The target was the RNase H type-2 domain of ribonuclease HIII from Chlamydia trachomatis serovar L2b. Enzymes of this family cleave the RNA strand of RNA–DNA hybrids.

The site combined an exposed strand edge with neighboring helices. A 69-residue minibinder paired its own terminal strand with that edge and laid its third and fourth helices against the surface beside it.

Target sequence: RSRIGVDESGKGDFFGPLCTAGVYASSPQAIEALYKTSICDSKLIPDAKILSLAQNIRSLCACKVITLFPEKYNALYANFQNLNSLLAWTHATIIDNLAPHPAGAVFAISDQFASSERVLLQAVRKKRSDIELIQRHRAEQDVVVAAASILAREAFLSSIHALESQYQIRLLKGASGKVKQRAKEILHNKGQVVLEKVCKTHFKTFNEVLGSGNQ

Starting binder: MSEAERRLREILDRMEPSESRRALRREIAAIARIEDEEKREARLHTLLDMVRRYGGSLAQVLKNHEVLV

Structure prediction before any mutation:
Amino acid sequence: RSRIGVDESGKGDFFGPLCTAGVYASSPQAIEALYKTSICDSKLIPDAKILSLAQNIRSLCACKVITLFPEKYNALYANFQNLNSLLAWTHATIIDNLAPHPAGAVFAISDQFASSERVLLQAVRKKRSDIELIQRHRAEQDVVVAAASILAREAFLSSIHALESQYQIRLLKGASGKVKQRAKEILHNKGQVVLEKVCKTHFKTFNEVLGSGNQ
Amino acid sequence: MSEAERRLREILDRMEPSESRRALRREIAAIARIEDEEKREARLHTLLDMVRRYGGSLAQVLKNHEVLV
């Protein structure tokens, strides 16, 4: 059945953007071709293979990616005041962009990132009344959602490289102690203004880094 | 002119006529209209990375990827 899969990358990463991607598999042939790309366990796929897999996906399916660089992400986060509402907005925007007019039998699958399905459903309904939405845990088991995951990861990696190039710095994935230490180095070497432009400032890590700099 | 912009213009000049070349030209022009220097630089560095990564599929990627800075 023709469907839109949506996923995001960067949600748990202190440095870098939030990237949301959608893939519209509009035919049985497109779905079959996605199964042949070996993306079913997308979290185990190494970064080195992401580029080629993403190019294959784009050759098979319509897609859309939205990348929120850290400065924009931080401004939007302040407006929404919670991550789940921001995620819902990005997912709903992707679904609306990709869905045909009218949607017909096309439906969207997304991960259930909030405890209630209402957050994403309400965001979708503000834009579209005519698309069925399915939310579930481990949605990446669906091959179309897995494809969206690959595109979101590609955008995340690309944006990290762009930030590294712009500010002549090195960034790390995650939010571990190594990430905190790298943030302290950036604060020292480049200043707080640059740090704010490369990280998600609502993370606990940010305040911990500024606190140690004061001490 | 920033180094990122200079590199992009050199790449553009060497490209054969193509959909990707036209898309790159339009994107450079759109970025040049951004007033905030750091936002302009973020877009230029993103575009450089896309040119390096995507080659012949650049036009498709630029069409389908919205970057908000």

No experiment stood behind these structures or binding outcomes; all were computed predictions.

## Variant 1: positions 42 and 54

The first variant put leucine in place of Ala42 and histidine in place of Tyr54, both in the binder's third helix. Ala42 had touched target Phe69, while Tyr54 had rested against target Leu51, Arg58 and Glu154, hydrogen-bonding to the last.

The pair was predicted to be tolerated without gain, so the starting design remained the running best. Leu42 extended its reach to target Ala162 and Leu163, whereas His54 made only a hydrogen bond to target Arg58. The effects may have cancelled, or both may have been small.

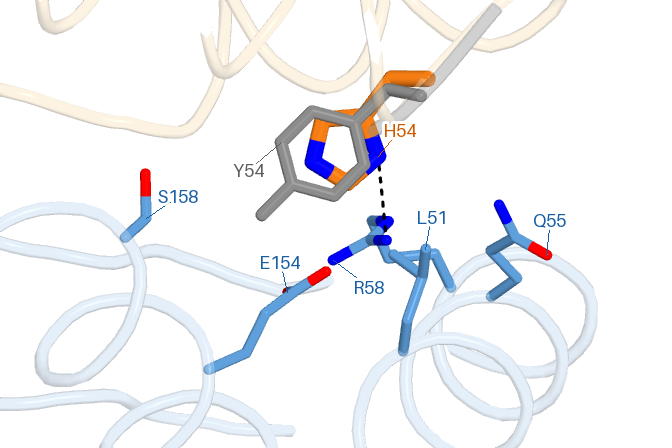
Histidine in place of binder Tyr54, with the old side chain gray, the new one orange, and target residues including Leu51, Arg58 and Glu154 blue. Here and below, any dashes link polar atoms that lie close in one sampled model; some don't hold up in repeat predictions, and the text doesn't count them.

## Variant 2: positions 42 and 64

Leucine in place of Ala42 was next combined with threonine in place of Asn64. Asn64, in the binder's fourth helix, had touched target Cys63 and shared a backbone hydrogen bond with target Val65.

Predicted affinity was slightly higher, and both replacements entered the running best. Thr64 preserved the asparagine's contacts, and Leu42 nestled among target Phe69, Ala162, Leu163 and Gln166. Filling this largely nonpolar patch plausibly helped, although neither replacement was tested alone.

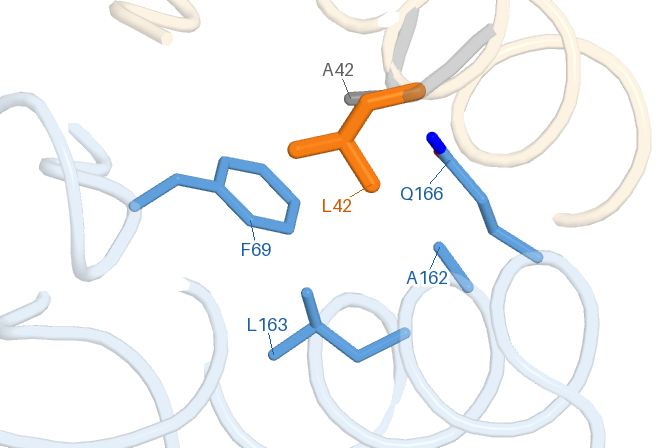
Leucine in place of binder Ala42, beside target Phe69, Ala162, Leu163 and Gln166.

## Variant 3: positions 42 and 45

This variant carried serine in place of Leu42 and isoleucine in place of His45. Leu42 had occupied the nonpolar patch, and His45, a helical turn away, had lain against target Ala162, Ser165 and Gln166.

The modelled interaction got much weaker, and the pair was discarded. Ser42 offered only a hydrogen bond to target Gln166, and Ile45 did not reach target Ser165. Lost nonpolar packing was a likely cause, but either replacement could have contributed.

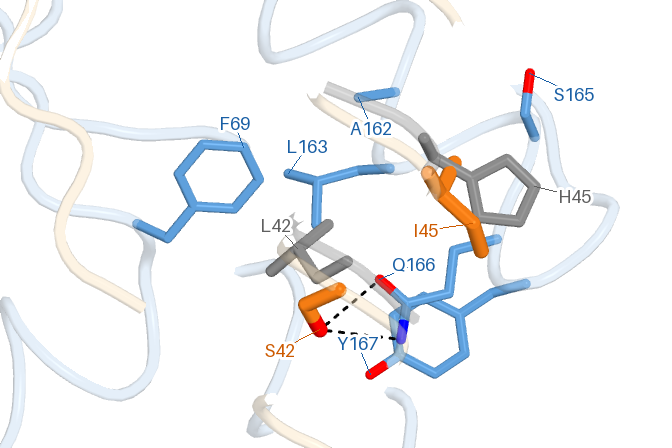
Serine and isoleucine in place of binder Leu42 and His45, near target Phe69, Ala162, Ser165 and Gln166.

## Variant 4: position 46

Asparagine went in place of Thr46, a third-helix residue that had only grazed target Phe69 and Ala162.

The replacement was computed to be slightly favorable and joined the running best. Asn46 settled against target Phe69, and binder Leu68 gained contact with target Lys72. Closer packing on the aromatic ring may have explained the small benefit.

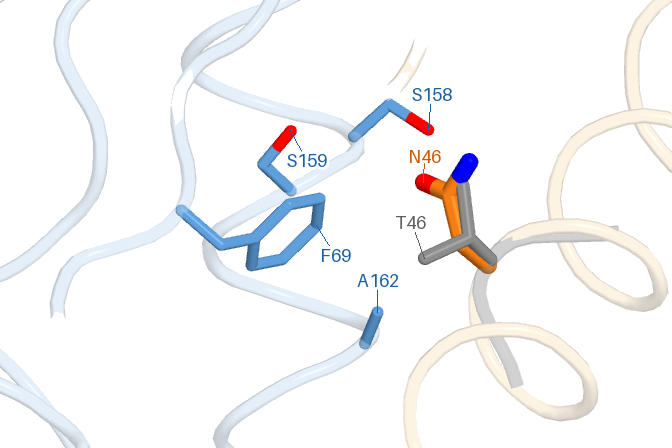
Asparagine in place of binder Thr46, with target Phe69, Ser158, Ser159 and Ala162.

## Variant 5: position 68

In the binder's strand, isoleucine stood in place of Leu68. The leucine had touched the target's own Leu68 and Lys72, and its backbone had hydrogen-bonded to target Thr67 and Phe69.

Predicted affinity hardly moved, and leucine stayed. Ile68 reproduced all those contacts, suggesting that either aliphatic side chain suited a position held through its backbone.

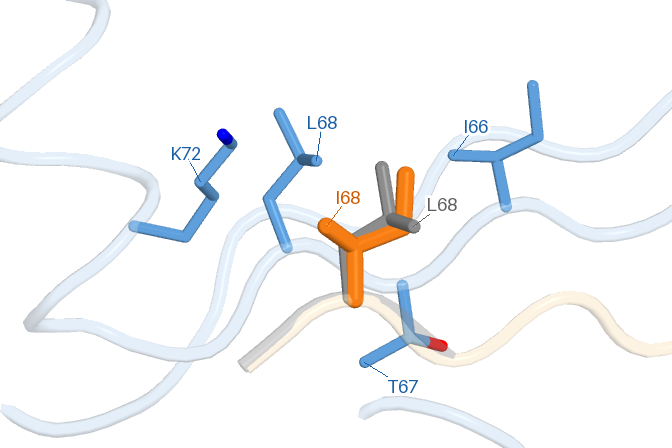
Isoleucine in place of binder Leu68, opposite target Ile66, Thr67, Leu68 and Lys72.

## Variant 6: position 69

Glutamine was put in place of Val69, the binder's last residue, which had leaned on target Phe69.

This was predicted to be severely damaging and was not kept. The binder could no longer be placed reliably on the target, so no new contacts could be trusted. A polar amide may have been a poor partner for the phenyl ring, though that alone hardly explained so large an effect.

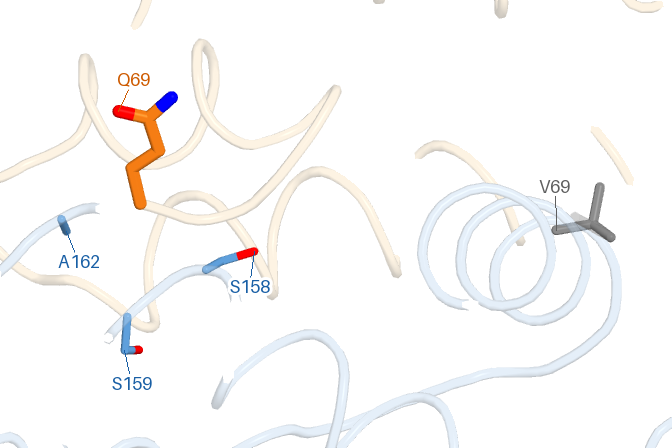
Glutamine in place of binder Val69, with the old binder overlaid on the new pose near target Ser158, Ser159 and Ala162.

## Variant 7: position 60

The fourth helix received threonine in place of Gln60, which had hydrogen-bonded to the backbone of target Arg58.

The change was computed to be neutral, leaving the running best as it was. The shorter Thr60 found no lasting contact with the target, so the original bond probably contributed little.

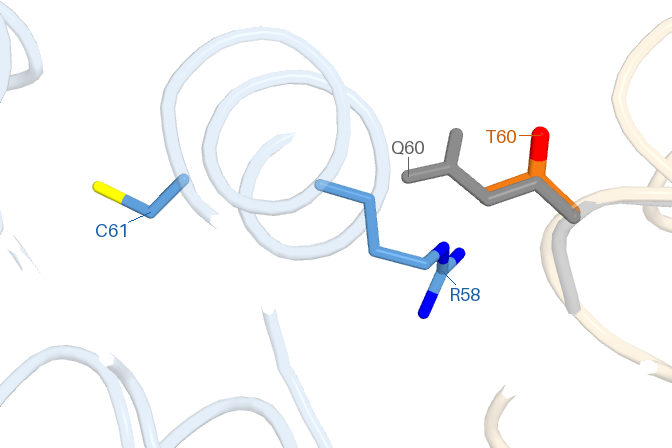
Threonine in place of binder Gln60, near target Arg58 and Cys61.

## Variant 8: positions 42 and 45

Arginine went in place of both Leu42 and His45, which between them had covered target Phe69, Ala162, Leu163, Ser165 and Gln166.

Predicted affinity was far lower, and neither arginine was retained. Arg42 formed a salt bridge with target Glu71 and hydrogen bonds to target Gln166 and Tyr167, while Arg45 bonded to target Ser165. Their predecessors' packing on target Ala162 and Leu163 was gone, and the new polar contacts apparently could not compensate.

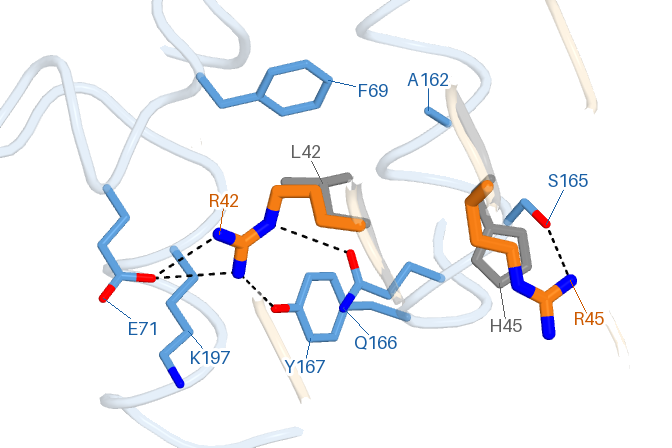
Arginines in place of binder Leu42 and His45, among target Phe69, Glu71, Ser165, Gln166 and Tyr167.

## Variant 9: position 42

Here the only replacement was tryptophan in place of Leu42, the residue covering the nonpolar patch.

It was computed to be strongly unfavorable, so leucine remained. Trp42 still touched target Phe69, Leu163 and Gln166 but missed Ala162, and binder His45 lost its packing on target Ala162 and Ser165. The bulky ring probably disturbed the seating of the helix, implying that size mattered as well as hydrophobicity.

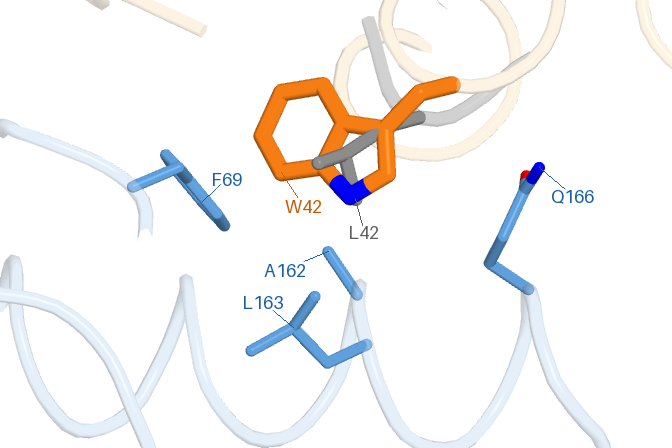
Tryptophan in place of binder Leu42, beside target Phe69, Ala162, Leu163 and Gln166.

## Variant 10: positions 38 and 46

Serine in place of Glu38 accompanied the original threonine in place of Asn46. Glu38, also in the third helix, had made a salt bridge with target Lys197 and a backbone hydrogen bond to target Gln166; Asn46 had touched target Phe69.

The modelled interaction got stronger, making this the running best. Ser38 kept the backbone bond and hydrogen-bonded to target Lys197, while Thr46 again made only glancing contact. Asparagine's earlier slight advantage pointed toward serine as the helpful change, but it was not isolated, and the contacts did not explain the gain.

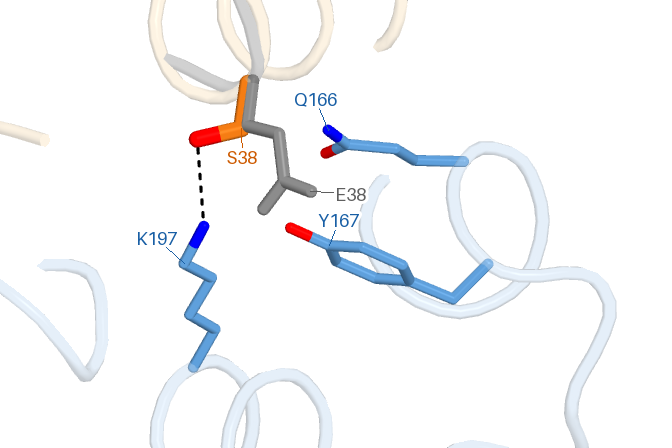
Serine in place of binder Glu38, with target Gln166, Tyr167 and Lys197.

## Variant 11: positions 49 and 63

This variant had valine in place of Asp49 and alanine in place of Lys63. Asp49, in the third helix, had hydrogen-bonded to target Ser158; Lys63, in the fourth, had made no persistent target contact.

The pair was predicted to be advantageous and was carried forward. Val49 lay against target Ser158, His161 and Ala162, while Ala63 stayed out of contact. Exchanging an interface charge for nonpolar packing may have helped, though an indirect effect of alanine remained possible.

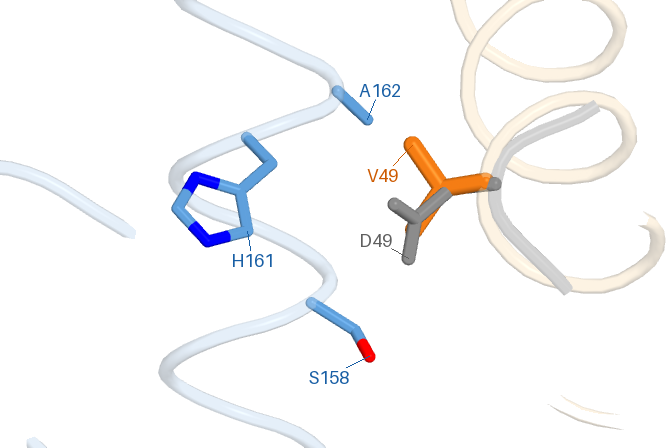
Valine in place of binder Asp49, beside target Ser158, His161 and Ala162.

## Variant 12: positions 45 and 49

Arginine in place of His45 came with serine in place of Val49. The old residues had lain along the target helix from Ser158 to Gln166, with binder His45 hydrogen-bonding to target Ser165.

Predicted affinity was about the same, and the running best stood. Arg45 held on to target Ser165 and Gln166, but Ser49 merely brushed target Ser158. Valine's packing therefore seemed dispensable here, and Arg42 became the likelier source of the loss in variant 8.

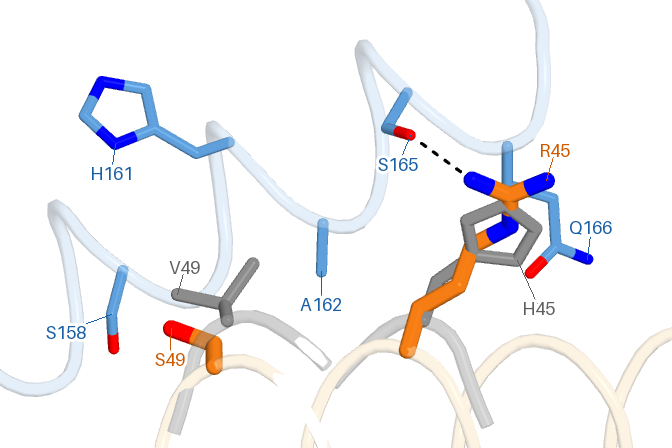
Arginine and serine in place of binder His45 and Val49, along target Ser158, His161, Ala162, Ser165 and Gln166.

## Variant 13: positions 54 and 64

Serine went in place of Tyr54 and glycine in place of Thr64. By now Tyr54 touched target Leu51, Gln55 and Glu154, still hydrogen-bonding to the last, and Thr64 touched target Cys63.

Both truncations together were predicted to be tolerated, without displacing the running best. Ser54 scarcely reached target Gln55, and Gly64 kept only the backbone bond to target Val65. Neither original side chain appeared essential.

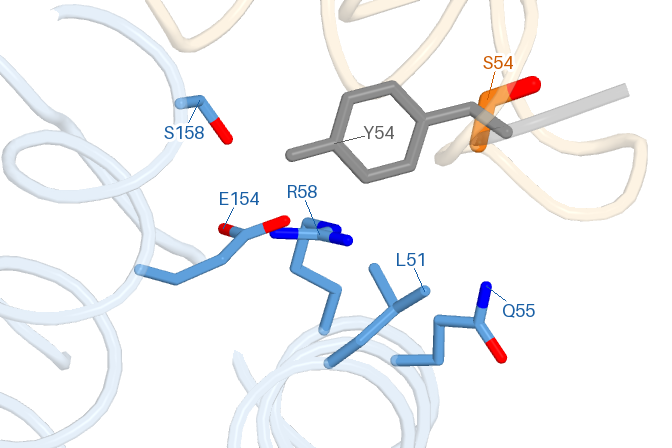
Serine in place of binder Tyr54, near target Leu51, Gln55, Arg58 and Glu154.

## Variant 14: positions 54 and 68

Histidine in place of Tyr54 was paired with isoleucine in place of Leu68. The tyrosine had contacted target Leu51, Gln55 and Glu154, and the leucine's side chain target Leu68 and Lys72.

The modelled interaction was essentially unchanged, and neither replacement was adopted. His54 only skimmed the tyrosine's partners, while Ile68 preserved the strand contacts, consistent with the earlier tolerance at both positions.

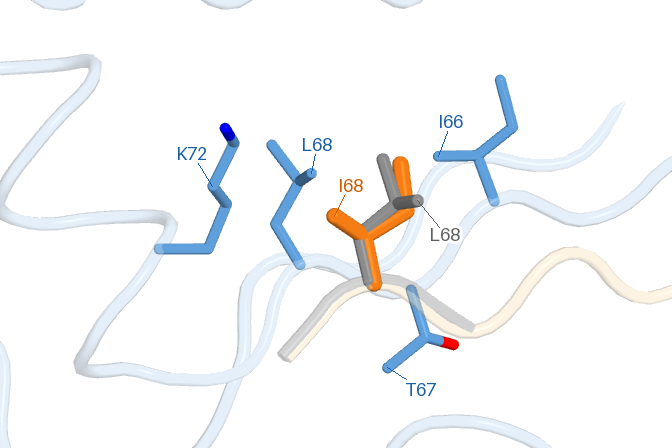
Isoleucine in place of binder Leu68, alongside target Ile66, Thr67, Leu68 and Lys72.

## Variant 15: positions 54 and 64

Threonine stood in place of Tyr54 and phenylalanine in place of Thr64, the binder residues that had met target Glu154 and Cys63, respectively.

The combination was computed to be unfavorable and was dropped. Thr54 made only faint contact with target Gln55, and Phe64 retained its predecessor's contacts. Elsewhere, binder Arg53 and Gln60 lost their respective hydrogen bonds to target His161 and Arg58. Since small residues had been tolerated at both positions, phenylalanine's bulk was a plausible but unproven cause.

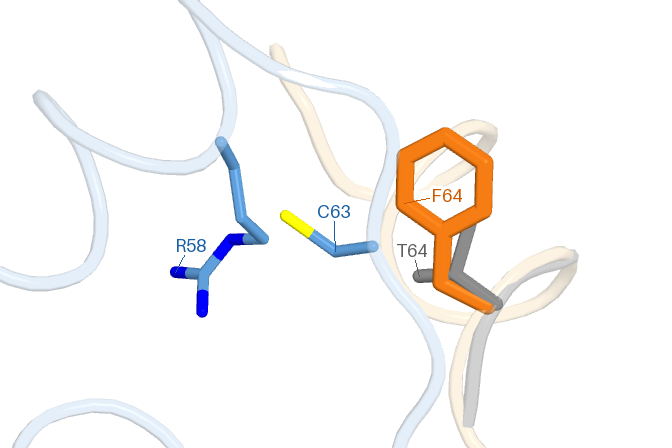
Phenylalanine in place of binder Thr64, near target Arg58 and Cys63.

## The resulting design and the target's preferences

The overall best was variant 11, with predicted affinity far higher than at the start. It differed from the starting binder by Ser38, Leu42, Val49, Ala63 and Thr64, and its interface was modelled with confidence.

Final binder: MSEAERRLREILDRMEPSESRRALRREIAAIARIEDESKRELRLHTLLVMVRRYGGSLAQVLATHEVLV

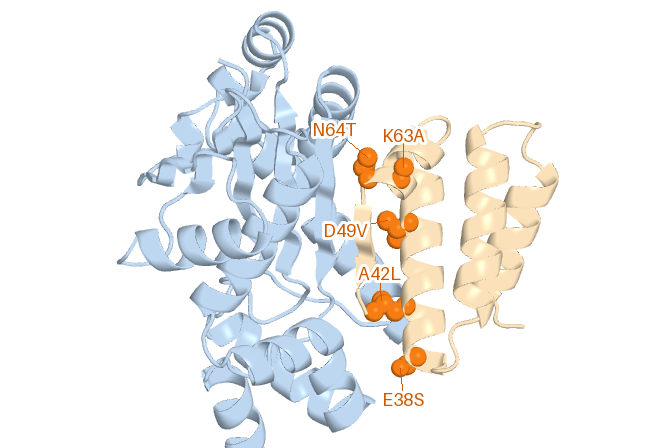
The whole final complex, with the target pale blue, the binder pale orange and side chains that differ from the start as orange spheres.

The predictions favored a binder whose residues 64, 66 and 68 paired through their backbones with target Val65, Thr67 and Phe69. Leucine or isoleucine suited position 68, binder Glu66 formed a salt bridge with target Lys64, and binder Val67 and Val69 covered target Phe69.

Along the third helix, they favored a medium-sized aliphatic residue at 42, against target Phe69, Ala162 and Leu163, and a hydrogen-bonding residue such as histidine or arginine at 45, facing target Ser165. Small uncharged residues at 38 and 49 belonged to the best-predicted designs, although that evidence came from paired replacements. Positions 54 and 60 were more permissive.

The predictions argued most clearly against tryptophan at binder position 42 and glutamine at 69. With less certainty, they also disfavored serine or arginine at 42, isoleucine at 45, and a bulky aromatic residue at 64.